The target is a bacterial type II toxin-antitoxin system PemK/MazF family toxin.

Target sequence: MIRGDIYRIAKPPGDDPKKFRYFVVVSRDALIRSKFSTVICAPIYTMHDGLSTQVAVDVEEGLKHHSSIHCDALMSIPKHNLTHYVGHLPPEKMQSLNRALANALDIYADELKGS

Starting antibody Fv, numbered sequentially along each chain: VH: EVQLQESGPSLVKPSQTLSLTCSVTGDSVSSNGWSWIRKFPGNKLEYMGYIDNKGTTGYHPSLKSRISITRDTSKNQYYLQLNSVTTEDTATYYCASYDFDVWGAGTTVTVSS VL: DIVLTQSPATLSVTPGDSVSLSCRASQSVQVYLHWYQQKSHESPRLLIKYLIHSLSGIPSRFSGSGSGTDFTLSINSVETEDFGMYFCQQVYSLPYTFGGGTKLEIK

Folding the sequences together gives this model.
């Protein structure tokens, strides 16, 4: 598991078992490698609203529709649930993801530098 | 299942144009991106360039003045054209998918008088 | 261009040995490194994508590790079918580049 990996998780019982939820791992590498039980993920949906907090993606395995990463909907997911690897974001999409995450959390480069 | 097969001449004279075809089966040539890679004598691999699903191309800077990658959706093929070849272009040429999951068998091209 | 330097150039081993193949990049490629096997008269076979992710059908004895500039392909208990050439490839920035290869041969 590395930052930028995409996983799928089967939806809860009672739904169509062929329905999946997709997530990109966004936690820092040190947390991912640690014994901490969860990681922060952004969900991937087929809906795209044109927001600066959303990143357009094509998922190689099983998704034929245009999808987007929704950085306004970050969630903590147990590492043991992230077992079905489906792909990894290319460098350009990782850069877009980082900007979308900063926008979603209202973080700007000048604020990180201090004054 | 996607399969790729290179075809073209095995011998080309210096200063001529090398033309290779990659035949794609199991996928539409327009639904994916595709690449050309070559392997020189001595096991050196070189990424030559690509054509994406929109028809946009990108080329290795050292080849940009003499390379062209095109496609034909009706034949489900994509092509390599390399102008003004020299003996240094002698190599095995491979077609491959954009993600490098699928490779052709390769075709050896010798540039010689 | 990002230069990938593989070492050793040749590695002679007995089946059952565990081995490590090195790939060093001239600048950081982060996790954007692939590993290939190429046997005589065959096309390259992608083993591992993005540092650690084995393709379907790749034996579990193959694993990738490292990051940034220093990368390792490990083969735990080499089998006779594993002998051949191994290449690393960076897919961080264009033009994508390959290492010079390591030949794994029987002692």

Binding was never measured, so every structure and outcome below is a computed prediction.

## Design 1

The changes are VL Y32Q+Y50V+Y92W. Tyr32, in CDR-L1, lies against target His88, Pro90 and Pro91 and hydrogen-bonds to the Leu89 backbone. Tyr50, in CDR-L2, touches His88, and Tyr92, in CDR-L3, touches Pro91.

This is a far poorer predicted binder, with no reliable placement on the target. Tyrosine rings suit histidine and proline surfaces, so replacing all three probably removes a foothold. The starting design remains the running best.

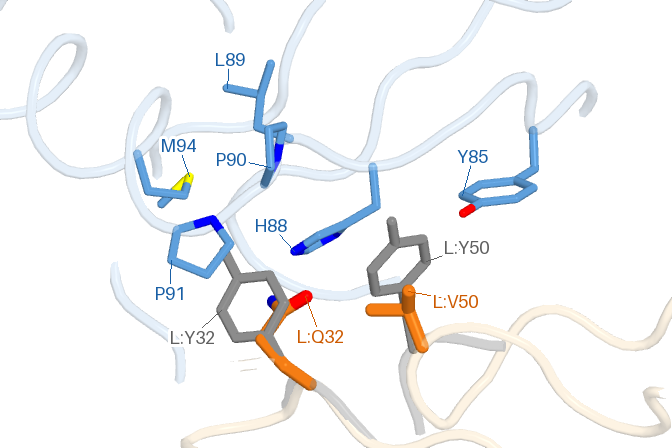
VL Y32Q and Y50V laid onto the earlier pose near target His88, Leu89, Pro90 and Pro91, with old side chains gray, new ones orange and target residues blue. Each close-up shows one of several predicted models, with close polar atoms joined by dashes; the description keeps to bonds found in a majority of the models.

## Design 2

VL V91L lengthens a CDR-L3 residue that just grazes target Pro91.

The result is a predicted gain and becomes the running best. Leu91 still only grazes Pro91, but VH Asn53 now hydrogen-bonds to target Asp58, and VH Asp52 meets Glu60 despite their shared charge. The larger side chain may act indirectly, shifting how VH sits on the target.

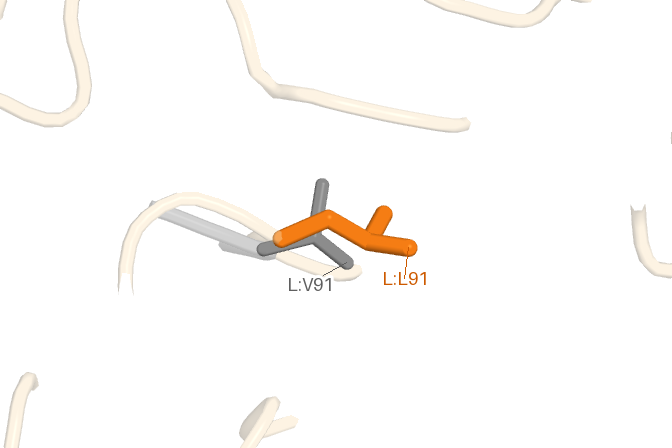
VL V91L, with no target residue near enough to draw.

## Design 3

VL Y92F removes the hydroxyl from the tyrosine resting on target Pro91.

Predicted binding is essentially unchanged, and Tyr92 stays. Phenylalanine keeps the Pro91 contact, suggesting that the hydroxyl adds little.

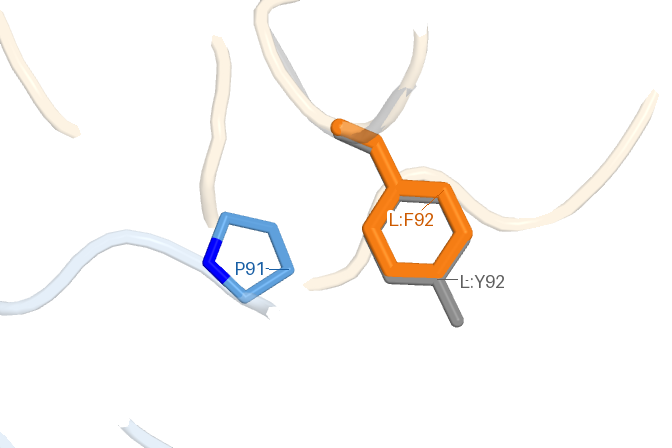
VL Y92F beside target Pro91.

## Design 4

VH N53K alters CDR-H2. Asn53 hydrogen-bonds to target Asp58, touches Val59 and Glu60, and makes a backbone hydrogen bond with Glu60.

The change brings a predicted loss and is dropped. Lys53 forms a salt bridge with Asp58 and touches Val59, but gives up both Glu60 interactions, and VH Asp52 no longer rests on Glu60. One ion pair apparently cannot repay those losses.

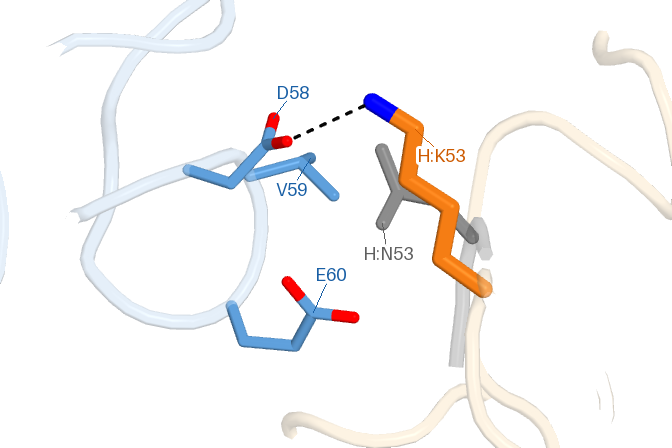
VH N53K with target Asp58, Val59 and Glu60.

## Design 5

This design combines VH D52E with VL Y32N+I52T. VH Asp52 sits against target Glu60, VL Tyr32 covers the stretch from His88 to Pro91, and VL Ile52 now touches Ile2.

It is a much poorer predicted binder, cannot be placed with confidence, and is discarded. Asparagine and threonine both offer less nonpolar surface than the residues they replace. Losing the widely connected Tyr32 is my main suspect, though nothing isolates it.

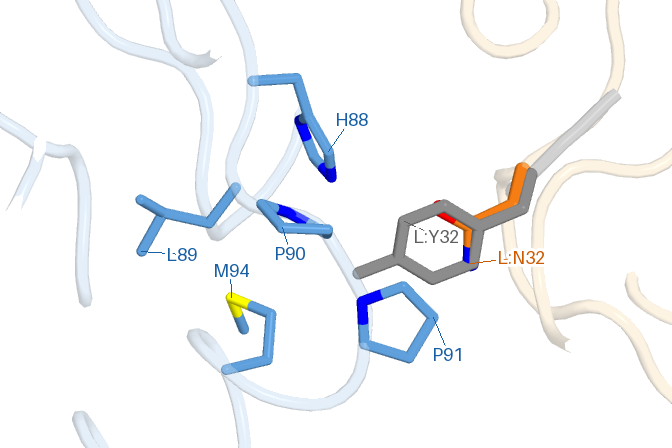
VL Y32N laid onto the earlier pose, near target His88, Leu89, Pro90 and Pro91.

## Design 6

VH Y98D replaces the CDR-H3 tyrosine that lies against target Glu60.

A large predicted loss follows, so Tyr98 stays. Asp98 puts a negative charge near Glu60, while VH Asp52 loses its packing on Glu60 and VH Asn53 its packing on Val59 and Glu60. Repulsion and the missing ring probably loosen the whole patch.

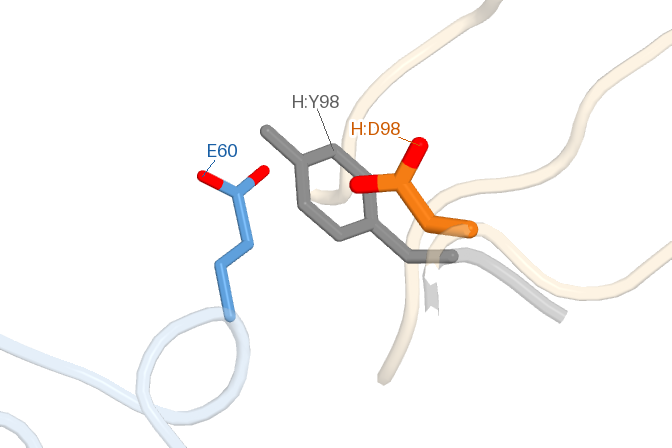
VH Y98D beside target Glu60.

## Design 7

Here VH D52E+N53R comes with VL Q30E. Asp52 touches target Glu60, Asn53 spans Asp58, Val59 and Glu60, and Gln30, in CDR-L1, has no lasting target contact.

This is a better predicted binder, and all three changes enter the running best. Arg53 forms a salt bridge with Asp58 and touches Val59 while keeping the backbone hydrogen bond to Glu60 that lysine lost. Glu52 still lies against the like-charged Glu60, and VL Glu30 stays clear of the target. Having both the ion pair and the backbone bond plausibly helps, but the credit belongs to the set.

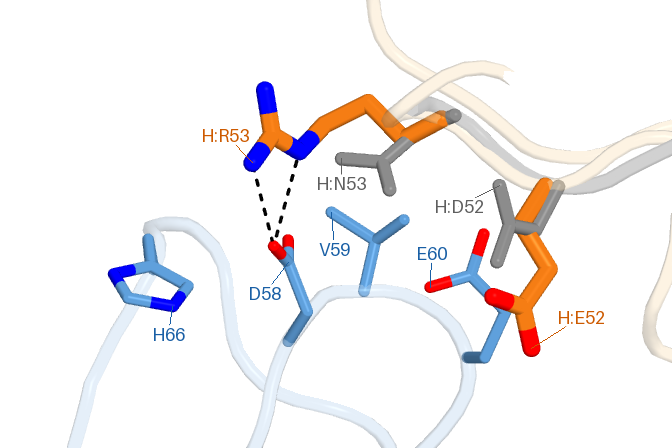
VH N53R and D52E with target Asp58, Val59, Glu60 and His66.

## Design 8

The changes are VH N32D+R53H and VL I52L. Asn32, in CDR-H1, brushes target Val59 and Glu60. Arg53 pairs with Asp58 and bonds to Glu60, while VL Ile52 touches Ile2.

The combination is a predicted loss and is set aside. His53 hydrogen-bonds to Asp58 and Glu60 and keeps the backbone bond, but makes no salt bridge. Asp32 and Leu52 keep their predecessors' contacts. Trading away a positive charge and adding a negative one probably suits this acidic patch poorly.

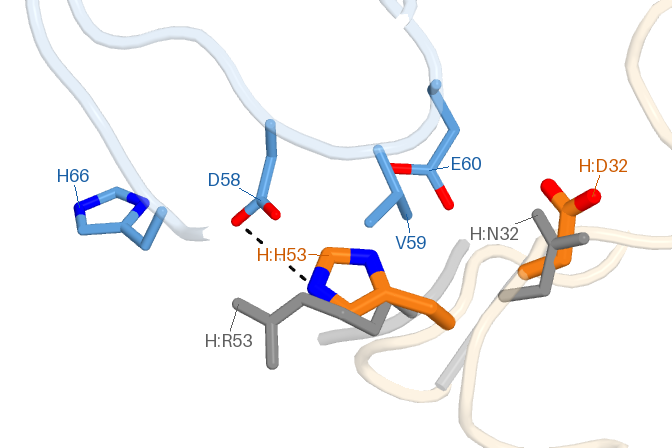
VH R53H and N32D with target Asp58, Val59, Glu60 and His66.

## Design 9

VH R53S+Y98K is joined by VL L51A. Arg53 reaches target Asp58, Val59 and Glu60, Tyr98 rests on Glu60, and Leu51, in CDR-L2, touches Ile2.

The running best holds, as this is a poorer predicted binder. Ser53 retains only the backbone bond to Glu60, Lys98 hardly reaches Glu60 despite its complementary charge, and Ala51 loses Ile2. Thinner contact at all three sites is the likely cost.

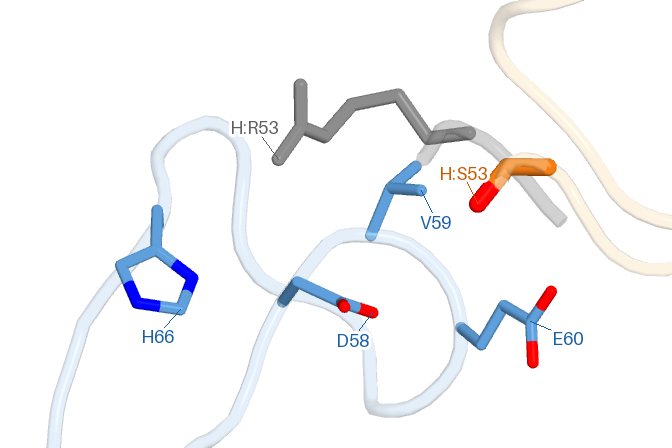
VH R53S with target Asp58, Val59, Glu60 and His66.

## Design 10

This design has VH E52N+R53H and VL L91V. Glu52 lies against target Glu60, Arg53 pairs with Asp58, and Leu91 grazes Pro91.

A predicted loss rules it out. Asn52 touches Glu60 without the charge conflict, His53 again offers hydrogen bonds in place of the salt bridge, and Val91 still grazes Pro91. Any relief from repulsion seems to be outweighed by losing arginine, undoing the earlier V91L gain, or both.

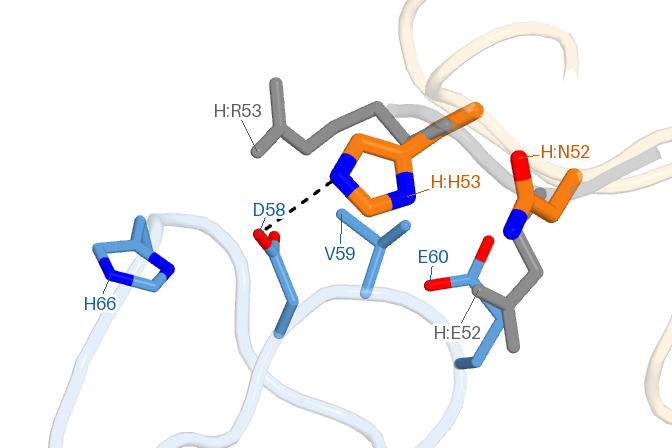
VH R53H and E52N with target Asp58, Val59, Glu60 and His66.

## Design 11

VL S93N changes a CDR-L3 residue with no persistent target contact.

There is no appreciable predicted gain or loss, and Ser93 is retained. Asn93 does not engage the target either, which fits the outcome.

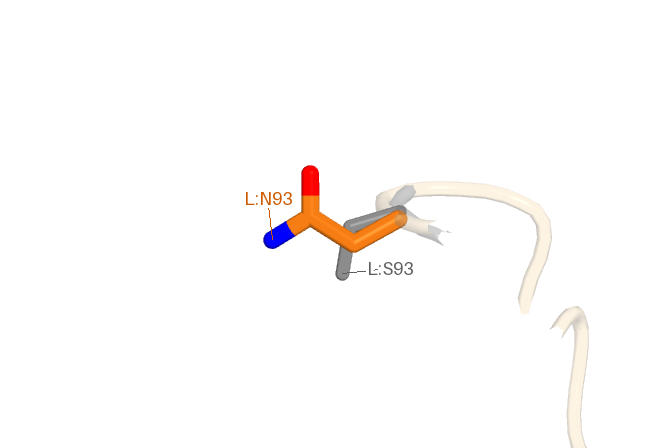
VL S93N, with no target residue within drawing range.

## Design 12

VH D99N comes with VL V29I+L51V. Neither Asp99, in CDR-H3, nor Val29, in CDR-L1, steadily touches the target. Leu51 contacts target Ile2.

Together they give a predicted gain and form the new running best. None of the new residues holds a steady contact, so the contacts do not explain the improvement. Removing a negative charge next to VH Tyr98 or subtly reshaping the VL loops might contribute.

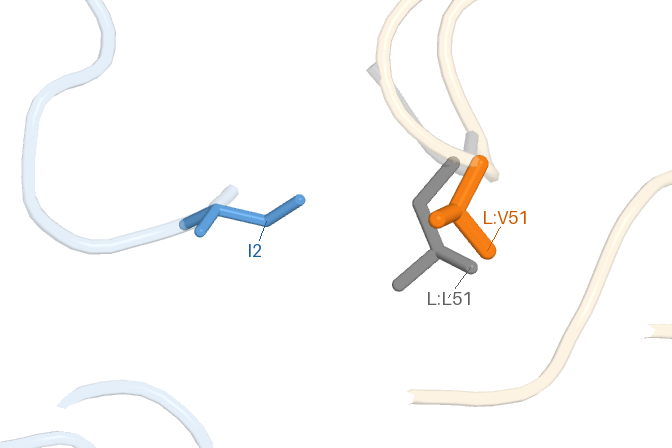
VL L51V near target Ile2.

## Design 13

The changes are VL Y50P+I52S+Y92D. Tyr50 rests on target His88, Ile52 on Ile2, and Tyr92 on Pro91.

The predicted loss is large, no dependable pose emerges, and the changes are dropped. Two rings and a hydrophobic side chain disappear together, and proline may also distort CDR-L2. Tyr32 is still present, so it evidently cannot hold the interface through these changes.

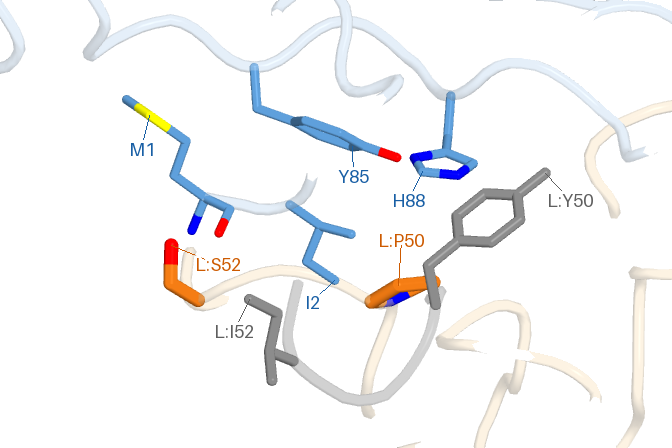
VL Y50P and I52S laid onto the earlier pose, near target Met1, Ile2, Tyr85 and His88.

## Design 14

VH R53I+N99Q is combined with VL Y32V. Arg53 engages target Asp58, Val59 and Glu60, Asn99 has no steady contact, and Tyr32 covers His88 through Pro91.

This far poorer predicted binder has no trustworthy pose and is not kept. Isoleucine cannot form the salt bridge, and valine lacks tyrosine's reach and hydroxyl, so both chains probably lose their grip at once.

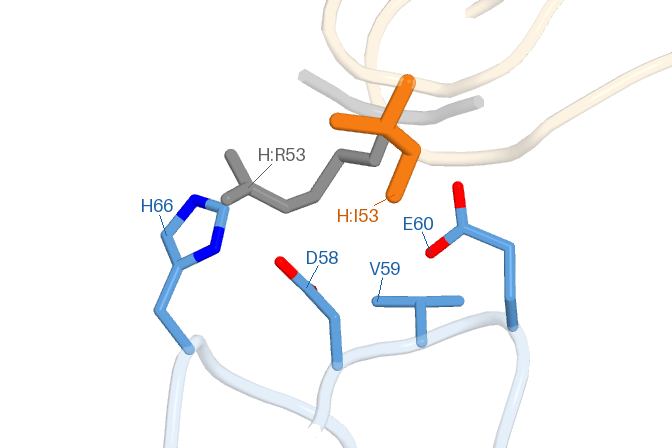
VH R53I with target Asp58, Val59, Glu60 and His66.

## Design 15

VH E52D shortens the acidic side chain lying against target Glu60.

It produces a predicted loss, so Glu52 stays. Asp52 makes no steady contact. VH Arg53 gains a salt bridge with Glu60 but loses its packing on Asp58 and its backbone bond to Glu60. With arginine next door, the longer glutamate seems to support a more favorable arrangement despite its charge.

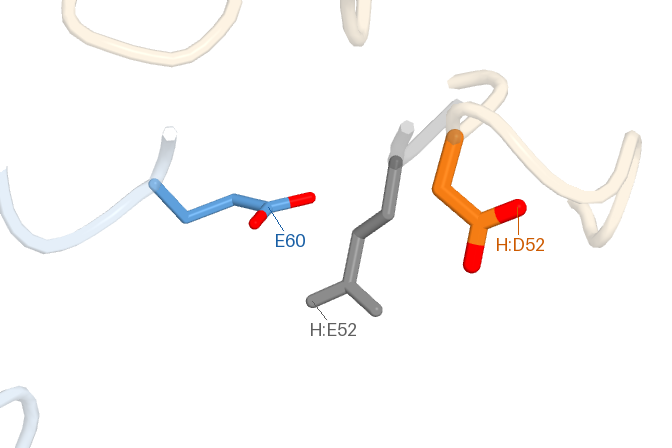
VH E52D near target Glu60.

## Design 16

VH E52I+R53Y comes with VL Y92K. Glu52 touches target Glu60, Arg53 holds the Asp58 salt bridge and the Glu60 backbone bond, and Tyr92 rests on Pro91.

The outcome is a large predicted loss, leaving the running best in place. Ile52 still touches Glu60, and Lys92 still touches Pro91. Tyr53 hydrogen-bonds to Asp58 and lies along Asp58, Val59 and Glu60, but lacks both the salt bridge and the backbone bond. Those missing bonds, and a lysine replacing a ring against proline, probably matter more than the contact retained.

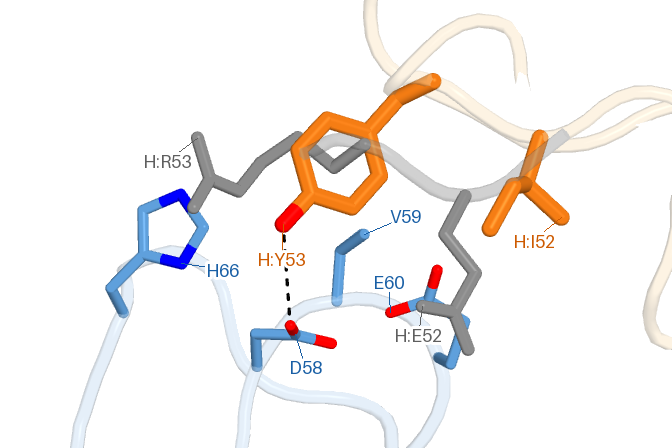
VH R53Y and E52I with target Asp58, Val59, Glu60 and His66.

## What the predictions favor

The best overall is design 12, a far better predicted binder than the start, with a confidently modelled interface. It carries VH D52E+N53R+D99N and VL V29I+Q30E+L51V+V91L.

Final sequence: VH: EVQLQESGPSLVKPSQTLSLTCSVTGDSVSSNGWSWIRKFPGNKLEYMGYIERKGTTGYHPSLKSRISITRDTSKNQYYLQLNSVTTEDTATYYCASYNFDVWGAGTTVTVSS VL: DIVLTQSPATLSVTPGDSVSLSCRASQSIEVYLHWYQQKSHESPRLLIKYVIHSLSGIPSRFSGSGSGTDFTLSINSVETEDFGMYFCQQLYSLPYTFGGGTKLEIK

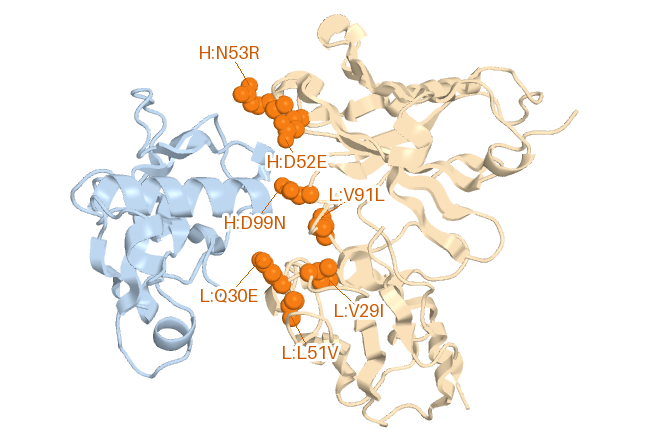
The final complex, with the target pale blue, the binder pale orange and side chains that differ from the start as orange spheres.

On the VL side, the predictions favor aromatic rings against target His88, Pro90 and Pro91, supplied by Tyr32, Tyr50 and Tyr92. Tyr32 also bonds to the Leu89 backbone, while phenylalanine serves about equally at 92. Every design replacing Tyr32 or Tyr50 loses a reliable pose, although always alongside other changes. Hydrophobic VL Val31 and Ile52 cover target Ile2, and VL His53 hydrogen-bonds to Asp5 and touches Tyr85, though Val31 and His53 are never varied. Leucine is preferred over valine at VL 91, probably for indirect reasons.

On the VH side, the target's acidic Asp58 and Glu60 favor Arg53, supported by Glu52, with Tyr98 against Glu60. The preferred arrangement keeps both the Asp58 salt bridge and the Glu60 backbone bond. The predictions argue against aspartate at VH 98, stripping several VL rings at once, and adding a salt bridge at the expense of the packing and backbone bond around it.